Engineer: The target is 3-hydroxydecanoyl-[acyl-carrier-protein] dehydratase from Pseudomonadota, and the binder is an antibody Fv.

Target sequence: MVDKRNSYKKEDLDASGRGKLFGENGPPLPSGNMLMMDRITTMTESGGNYDKGFIEAEFDIKPDLWFFSCHFTNDPVMPGCLGLDAMWQLVGFYLGWLGGKGKGRALGVGEVKFTGQVLPTAKKVTYRIHLKRVINRKLIMGVADGEVLVDDKCIYTAKDLKVGLFQDTSSF

Starting design: VH: EVQLQQSGAELVKPGASVKLSCTASGFTITSSRMHWVKQRPEQGLEWIGRITPSDGYTRYDPKFQGKATITADTSSNSAYLQVSSLTSEDTAVYYCAREDIEDEEDDYWGQGTSVTVSS VL: DIQMTQTTSSLSASLGDRVTISCRASQDIEGHLNWYQQKPDGTVKLLIYYANDLYSGVPSRFSGSGSGTDYSLTISNLEQEDVATYFCQQDYRKYTTFGGGTKLEIK

A model of the two together, with the target as the first chain:
């Protein structure tokens, strides 16, 4: 049985990255520099825009984060693609939280809009995920909409984030 | 085997309340969102609302807000619908239905409970 | 609230016919549309979910189509057991609504 909590601390997310949170064959989060959140503050099977589940997570912004020195030299800004990836990470985490087994893979996204930026002077990024579908047939798949906020201002939106869990990824 | 067993038919007086039950077997209701649906004689289906038993969250159609109350008891693996201030408009068959949180395909309906408001 | 309209309230057809039942939503529901069958004895079963996905155990003569605001249920090769009322239902956002139903009869 999955340890199904409504919130997770950094050490729990690090444990997920080592395959140690959702049991054997549960999908891990990325580890190290690719883990794009520090905590999950809300995790529910209800609520969100569709009443089908909701995730809220936070990422603390510090000037010394790895991407500020290289994206871009003399023009530091968090890459938008990392915010997008964070949203996929959370959809995959949700599937594992429900007890899904397999290796997580992003399958796509519909519309994505980037209308603001995350500078080294920001304090916090917040991710919000609104689950729309969970399918458990040959493939376990989640579909969600997402938002990224910096210091409480919405800067990214994504529609139809799709993540699947796979038993066999050898043919990708 | 998944089953939803609903309580028996009710004959009630106007102004009273009724509480209907829906007991699950073959699954634990904390894996589900449980819905209630009303069907008046010779009429269509009308969604009342749902509960998510794992966190107690409820959502009602506005027409039933204040009229219907949906609850769940995880220890008895049951969902309940209470309808208050009964009138002839409440004479109907009431269905409970399961929505699986882990697989949107997995759907199941109870047999329905007939409620007749006397007069 | 999202309103669901089934303009045909009853439909009469012959065994073996192909019938199509229409359903229109008052706004884009992004394919969050299900089809239910209610038999004369009151039994309700899911046929189609997410506009066009066939529920497990449902005969392949049932199919769903549509997107946006316009959806259809098609029954090919109509059989006697298909005598029922068919409801569309949206579960797009926080509220769920049913269409008024289409009663199918065999001549």
């Amino acid at each position: 049985m999955v340890d199904k909590r409504n919130s997770y601390k950094k050490e729990d997310l690090d444990a997920s990255g080592r395959g140690k949170l959702f049991g054997e064959n549960g999908p891990p989060l990325p580890s190290g520099n690719m883990l794009m959140m520090d905590r999950i503050t809300t995790m529910t099977e209800s609520g969100g825009n569709y009443d089908k589940g909701f995730i809220e997570a936070e990422f603390d912004i510090k000037p010394d984060l790895w991407f500020f020195s290289c994206h871009f030299t003399n023009d530091p800004v968090m890459p938008g693609c990392l915010g997008l990836d964070a949203m996929w990470q959370l959809v995959g985490f949700y599937l594992g939280w429900l007890g899904g087994k397999g290796k997580g893979r992003a399958l796509g996204v519909g519309e994505v809009k980037f209308t603001g930026q995350v500078l080294p002077t920001a304090k916090k990024v917040t991710y919000r995920i609104h689950l729309k579908r969970v399918i458990n047939r040959k493939l376990i798949m989640g579909v969600a909409d997402g938002e990224v906020l910096v210091d409480d201002k919405c800067i990214y939106t994504a529609k139809d984030l799709k993540v699947g869990l796979f038993q066999d990824t050898s043919s990708f | 085997e998944v089953q939803l067993q609903q309580s028996g038919a009710e004959l009630v007086k106007p102004g009273a309340s009724v509480k209907l039950s829906c007991t699950a077997s073959g699954f634990t209701i904390t894996s589900s969102r449980m819905h209630w649906v009303k069907q008046r004689p010779e009429q269509g289906l009308e969604w009342i609302g749902r509960i998510t038993p794992s966190d107690g969250y409820t959502r009602y159609d506005p027409k039933f807000q204040g009229k219907a109350t949906i609850t769940a008891d995880t220890s008895s693996n049951s969902a309940y619908l209470q309808v208050s201030s009964l009138t002839s408009e409440d004479t109907a068959v009431y269905y409970c239905a399961r929505e699986d949180i882990e697989d949107e395909e997995d759907d199941y309906w109870g047999q329905g409970t007939s409620v007749t408001v006397s007069s | 609230d999202i309103q669901m309209t089934q303009t045909t309230s009853s439909l009469s057809a012959s065994l073996g016919d192909r019938v199509t039942i229409s359903c229109r939503a008052s706004q884009d529901i992004e394919g969050h549309l299900n089809w239910y069958q209610q038999k004369p004895d009151g039994t309700v079963k899911l046929l189609i979910y997410y506009a066009n996905d066939l529920y497990s155990g449902v005969p392949s003569r049932f199919s769903g189509s549509g997107s946006g605001t316009d959806y259809s249920l098609t029954i090919s090769n109509l059989e006697q057991e298909d005598v029922a009322t068919y409801f569309c239902q949206q579960d797009y956002r926080k509220y769920t609504t049913f269409g008024g139903g289409t009663k199918l009869e065999i001549k």

Where is the site?

Analyst: It centres on the target's Glu45 to Lys52 loop and its basic Lys132 to Arg137 stretch, mostly strand. Numbering runs sequentially along each chain, and binder residues are marked VH or VL. All structures and binding effects here are computed predictions, not experimental findings.

Engineer: Would you expect VH Arg50Glu to help this binder engage the target?

Analyst: No, it is predicted to hinder engagement severely. This CDR-H2 arginine forms a salt bridge with target Asp51, and with glutamate the binder cannot be placed reliably. Repulsion between the two acids is the likely cause. The starting sequence remains the working design.

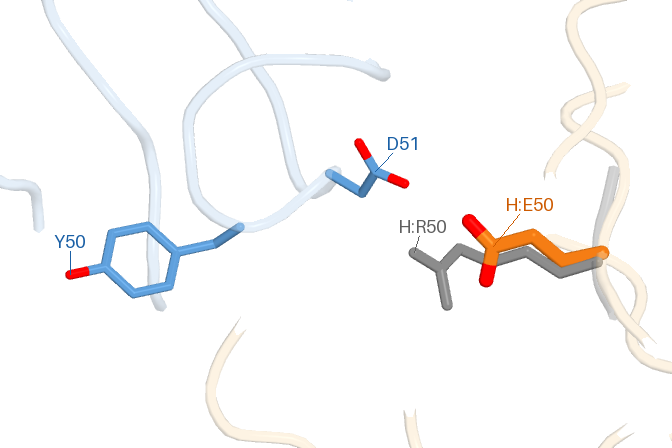
VH Arg50Glu, overlaid on the earlier pose, with the old side chain gray, the new one orange, and target Tyr50 and Asp51 blue. In every panel, a dashed line is a polar contact in that particular model; the text counts only contacts that most of the models share.

Engineer: Would VH Ser54Gly be preferred over the working design?

Analyst: No, neither is predicted to bind better, so serine stays. CDR-H2 loses a hydrogen bond to target Glu45 and two VL contacts lapse, while VH Asp55 gains a bond to the target's Ser46 backbone, which may compensate.

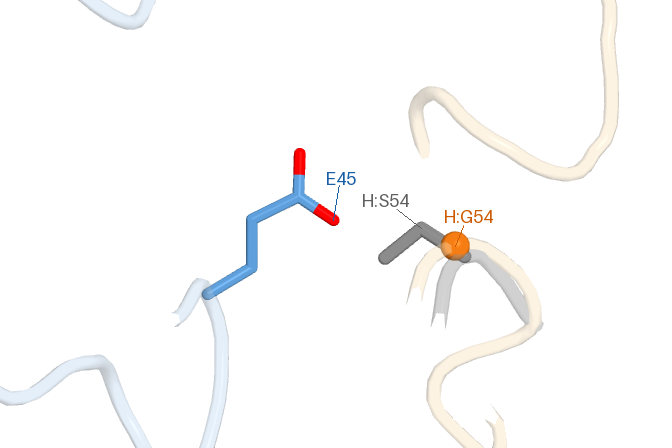
VH Ser54Gly beside target Glu45.

Engineer: Is VL Arg93Glu bad news for binding?

Analyst: Yes, predicted binding suffers, and the replacement is dropped. The CDR-L3 arginine rests against target Tyr50, whereas glutamate hardly reaches it, and VL Tyr92 loses that ring too. CDR-H3 salt bridges also rearrange, but the lost packing is a plausible cause.

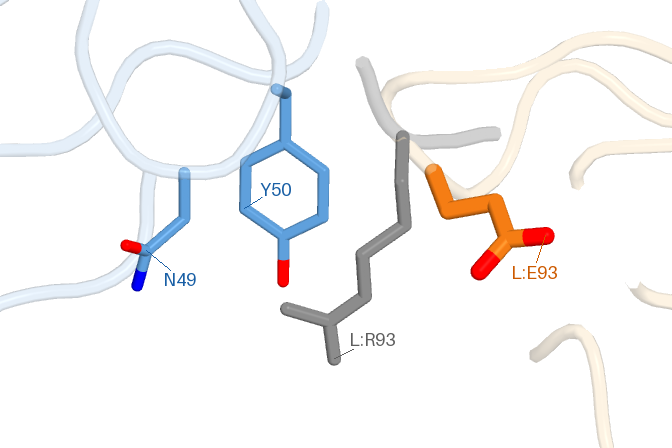
VL Arg93Glu with target Asn49 and Tyr50.

Engineer: Assume VH Glu104Asp is introduced. Is binding predicted to drop?

Analyst: No, it should stay level, so the working design is unchanged. The shorter CDR-H3 acid gives up a salt bridge to target Arg133 and contact with Ile135, but keeps its backbone pairing with target Val134 and adds a hydrogen bond there. That salt bridge appears replaceable.

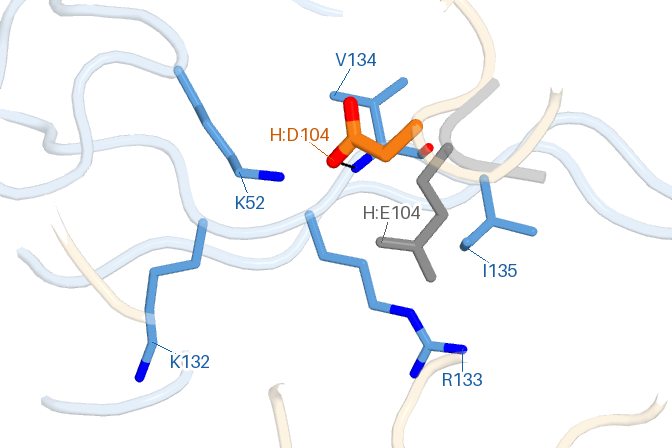
VH Glu104Asp with target Lys52 and Lys132 through Ile135.

Engineer: Imagine a design differing only by VH Thr30Lys and Tyr57Thr, plus VL His32Tyr and Asp91Gly. How would its affinity compare?

Analyst: Its predicted affinity is lower, and none is kept. VL Gly91 loses the salt bridge to target Lys52, which now lies near the like charge of VH Arg33. VH Thr57 hydrogen-bonds to target Ser46 but loses Asp51, while the other two positions keep similar contacts. Poorer charge balance around Lys52 may matter, though no replacement is isolated.

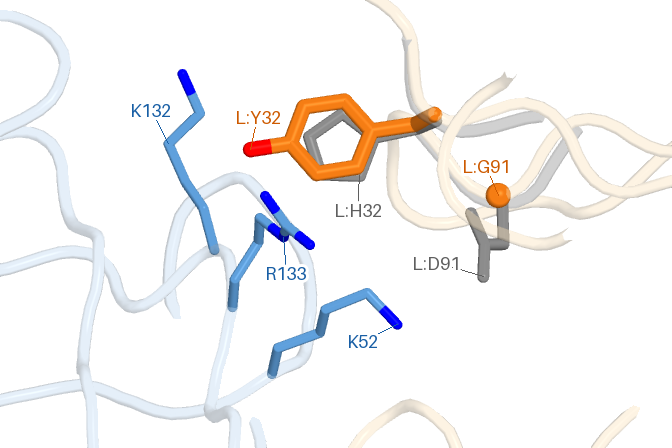
VL His32Tyr and Asp91Gly with target Lys52, Lys132 and Arg133.

Engineer: Is VH Tyr57His predicted to strengthen or weaken binding?

Analyst: Neither; predicted binding is about the same, and tyrosine stays. In CDR-H2, tyrosine lies against target Ser46 and Asp51, while histidine covers only Ser46. A smaller ring seems sufficient here.

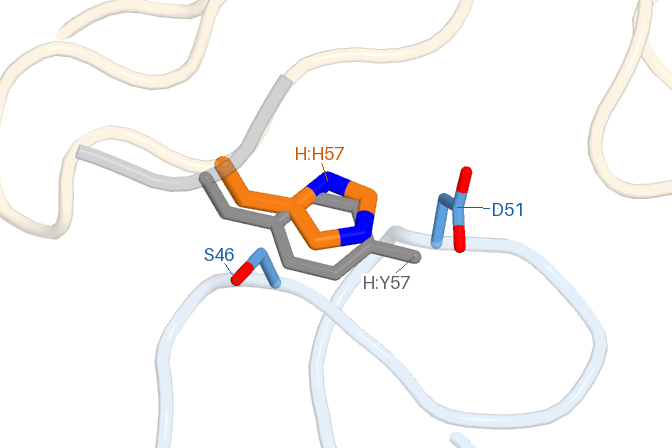
VH Tyr57His beside target Ser46 and Asp51.

Engineer: Would you expect VH Arg33Pro, Ser54Thr and Glu102Tyr, with VL Leu54Thr, to help engagement?

Analyst: No, they should hinder it greatly, and all are discarded. No dependable complex emerges, so the new contacts are unknown. Beforehand, VH Arg33 in CDR-H1 hydrogen-bonds to the target backbone at Glu45, Asp51 and Lys52, VH Ser54 bonds to Glu45, and the other two only graze the target. Proline cannot donate arginine's bonds, making it a suspect among the four.

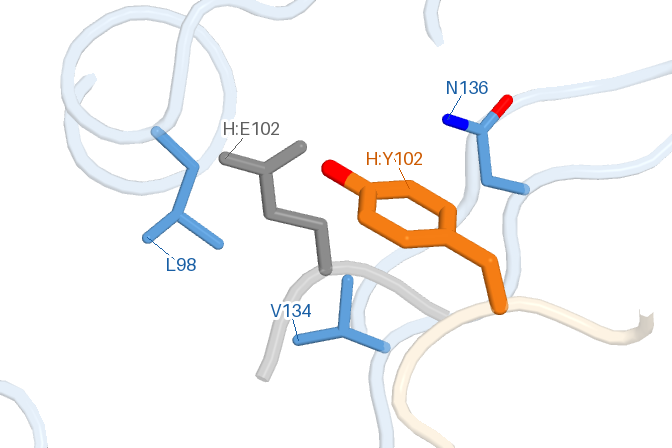
VH Glu102Tyr, overlaid on the earlier pose, with target Leu98, Val134 and Asn136.

Engineer: Would VH Arg33Lys alone be preferred over the working design?

Analyst: No, the working design is predicted to bind far better and is retained. Lysine preserves the charge, yet gives no reliable binding arrangement. The position probably needs arginine's flat guanidinium group, which can donate hydrogen bonds to several spread-out backbone carbonyls.

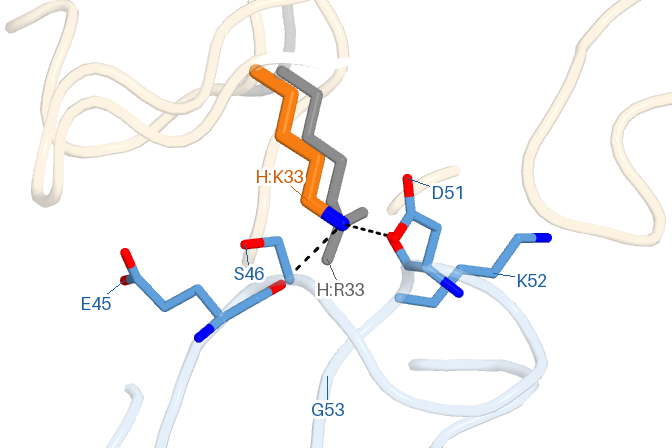
VH Arg33Lys with target Glu45, Ser46, Asp51, Lys52 and Gly53.

Engineer: Is VH Glu105Asp bad news for binding?

Analyst: No, predicted binding rises, and it enters the working design. Either acid in this CDR-H3 position lies against target Arg137 and forms a salt bridge. With aspartate, the VL Leu54 backbone also bonds to Arg137, and VL Glu30 is no longer close to target Asp160, although VL His32 loses contact with target Arg133. The shorter side chain may seat Arg137 better.

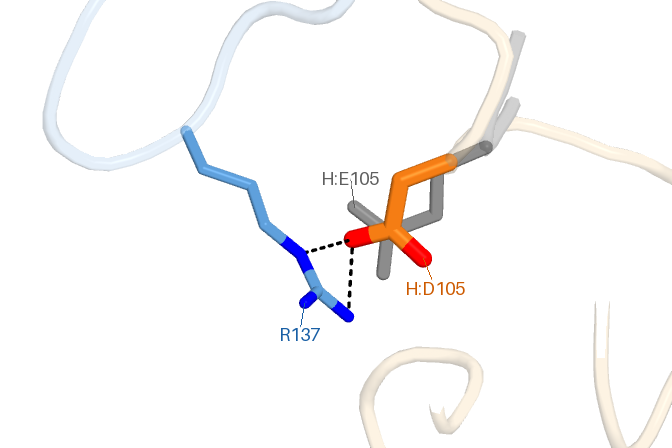
VH Glu105Asp beside target Arg137.

Engineer: Suppose VL Asn52Ser is introduced. Does predicted binding drop?

Analyst: No, it is predicted to stay level, and asparagine remains. Neither residue at this CDR-L2 position makes lasting contact with the target, which probably explains the indifference.

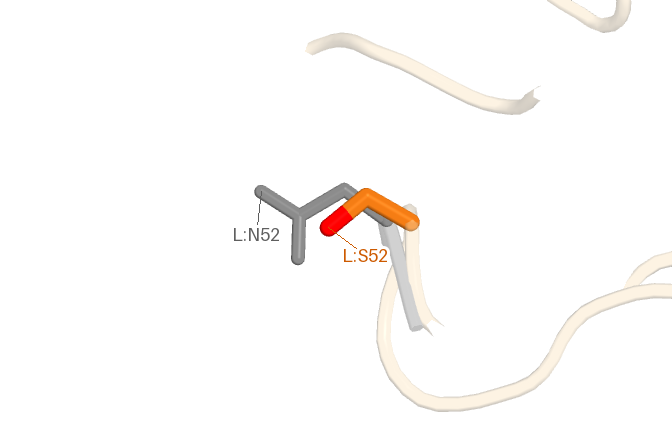
VL Asn52Ser, with no target residue near enough to draw.

Engineer: Imagine changing only VH Asp55Glu. How would affinity compare?

Analyst: Modelled affinity is higher, so the working design takes this replacement too. Aspartate in CDR-H2 hydrogen-bonds to target Ser46. Glutamate keeps that bond, adds bonds to the target's Glu45 and Ser46 backbone, and settles against Thr44 and Glu45. The extra reach apparently outweighs approaching Glu45's negative charge.

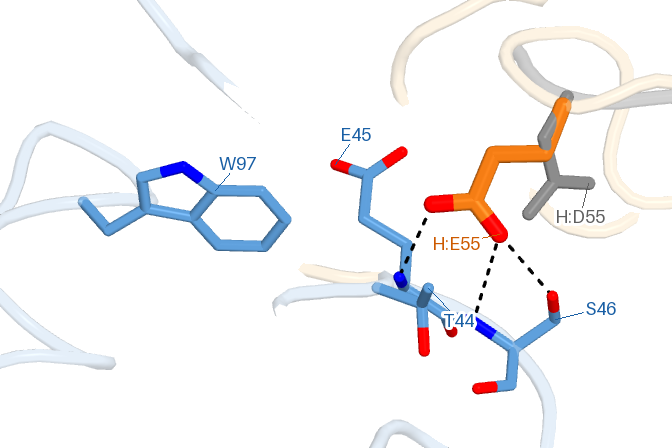
VH Asp55Glu with target Thr44, Glu45, Ser46 and Trp97.

Engineer: Are VH Arg50Lys and Asp103Arg, with VL Tyr49Pro and Tyr50Asn, predicted to strengthen or weaken binding?

Analyst: They are predicted to weaken it and are left out. VH Lys50 still pairs with target Asp51, and VL Asn50 hydrogen-bonds to target Arg133. However, VH Arg103 loses the bond to the target's Asn136 backbone, and framework VL Pro49 loses the bond to target Arg137. Those losses, or added positive charge by a basic stretch, could be responsible, but the effects cannot be separated.

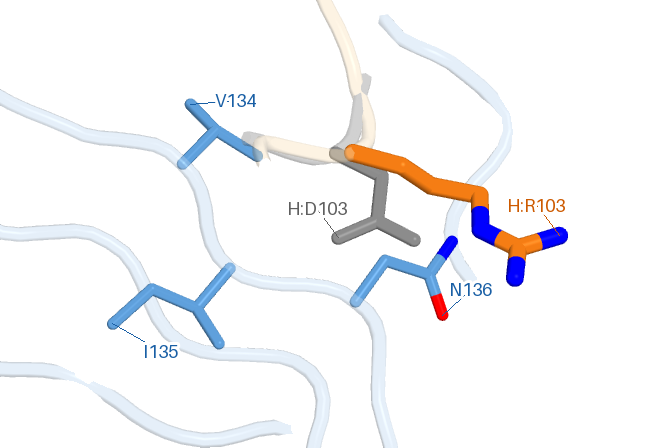
VH Asp103Arg with target Val134, Ile135 and Asn136.

Engineer: Would you expect VH Gly56Asn to help engagement?

Analyst: No, predicted engagement seems unaffected, so glycine stays. Although its CDR-H2 neighbours touch the target, neither glycine nor asparagine does so consistently.

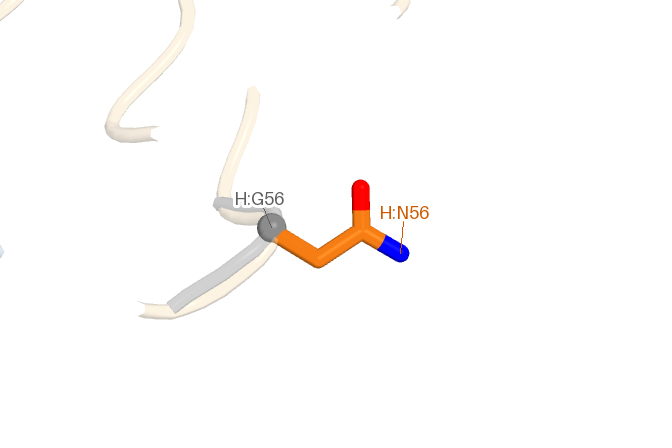
VH Gly56Asn, with no target residue within drawing range.

Engineer: Would a design with VH Thr28Ser, Glu102Arg and Glu104Thr, plus VL Tyr92Leu, be preferred?

Analyst: Yes, it is predicted to bind better, and all four join the working design. VH Arg102 bonds to the target's Leu98 backbone, which glutamate only brushes, despite nearing target Lys4. VH Thr104 keeps the backbone pairing with target Val134 and adds a bond there. It surrenders the salt bridge to target Arg133, which VH Asp105 takes over, while VH Asp103 takes over target Arg137. VL Leu92 still rests on target Tyr50, and VH position 28 stays off the interface. The credit belongs to the set.

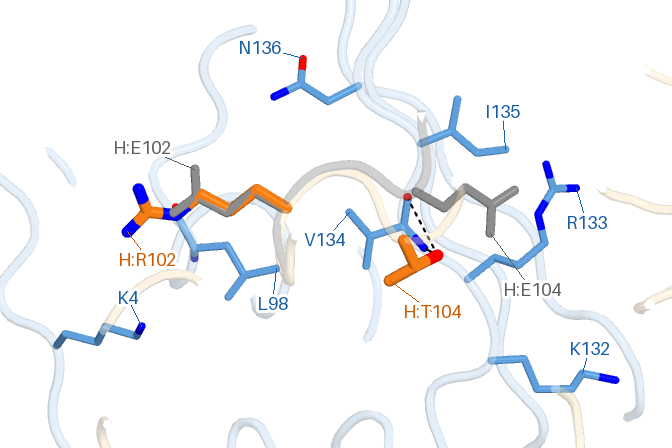
VH Glu104Thr and Glu102Arg with target Lys4, Leu98 and Lys132 through Asn136.

Engineer: Is VH Asp106Gln, with VL Glu30Asn, Tyr50Asn and Lys94Ser, bad news for binding?

Analyst: No, the prediction is neutral, and they are not adopted. VL Asn30 exchanges salt bridges to target Lys132 and Lys159 for a hydrogen bond to Asp160, removing a like-charge pairing. VL Asn50 adds contact with target Ile135, VL Ser94 shifts from target Asn49 to Tyr50, and VH Gln106 loses a marginal contact with target Arg137. Gains and losses may cancel.

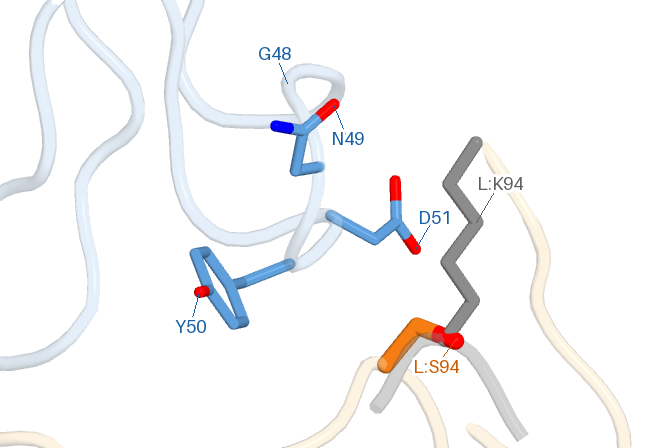
VL Lys94Ser with target Gly48, Asn49, Tyr50 and Asp51.

Engineer: Which design comes out best overall?

Analyst: The one carrying VH Thr28Ser, Asp55Glu, Glu102Arg, Glu104Thr and Glu105Asp, with VL Tyr92Leu. It is predicted to bind far better than the start, with a confidently modelled interface.

Final design: VH: EVQLQQSGAELVKPGASVKLSCTASGFSITSSRMHWVKQRPEQGLEWIGRITPSEGYTRYDPKFQGKATITADTSSNSAYLQVSSLTSEDTAVYYCAREDIRDTDDDYWGQGTSVTVSS VL: DIQMTQTTSSLSASLGDRVTISCRASQDIEGHLNWYQQKPDGTVKLLIYYANDLYSGVPSRFSGSGSGTDYSLTISNLEQEDVATYFCQQDLRKYTTFGGGTKLEIK

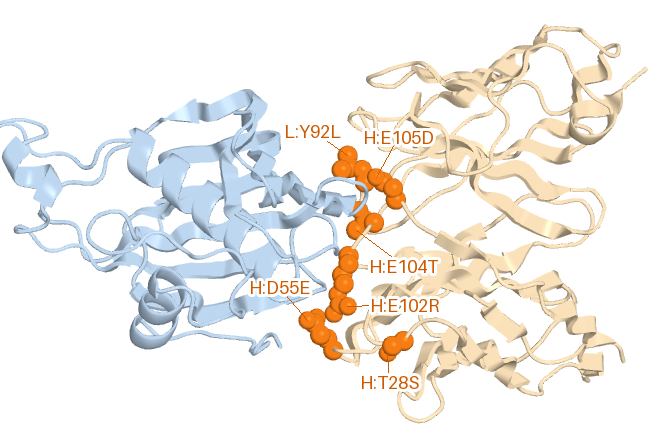
The whole final complex, with the target pale blue, the binder pale orange, and side chains that differ from the start as orange spheres.

Engineer: What does this target want from a binder?

Analyst: At the target's loop, the predictions favor arginine at VH 33 for backbone hydrogen bonds, positive side chains at VH 50 and 59 facing target Asp51, and an acid at VH 99 facing target Lys52. They also favor glutamate's reach at VH 55 and CDR-L3 packing against target Tyr50.

Along the basic stretch, they favor aspartates at VH 103 and 105 for target Arg137 and Arg133, and backbone pairing between VH 104 and target Val134, which several side chains allow. Acid length is a local choice, with longer preferred at VH 55 and shorter at VH 105. VH Arg102 and Thr104 and VL Leu92 are supported only as part of a group.

The predictions argue against replacing VH Arg33, even with lysine, and against glutamate at VH 50 or VL 93. More tentatively, they discourage removing the acids at VL 91 and VH 103.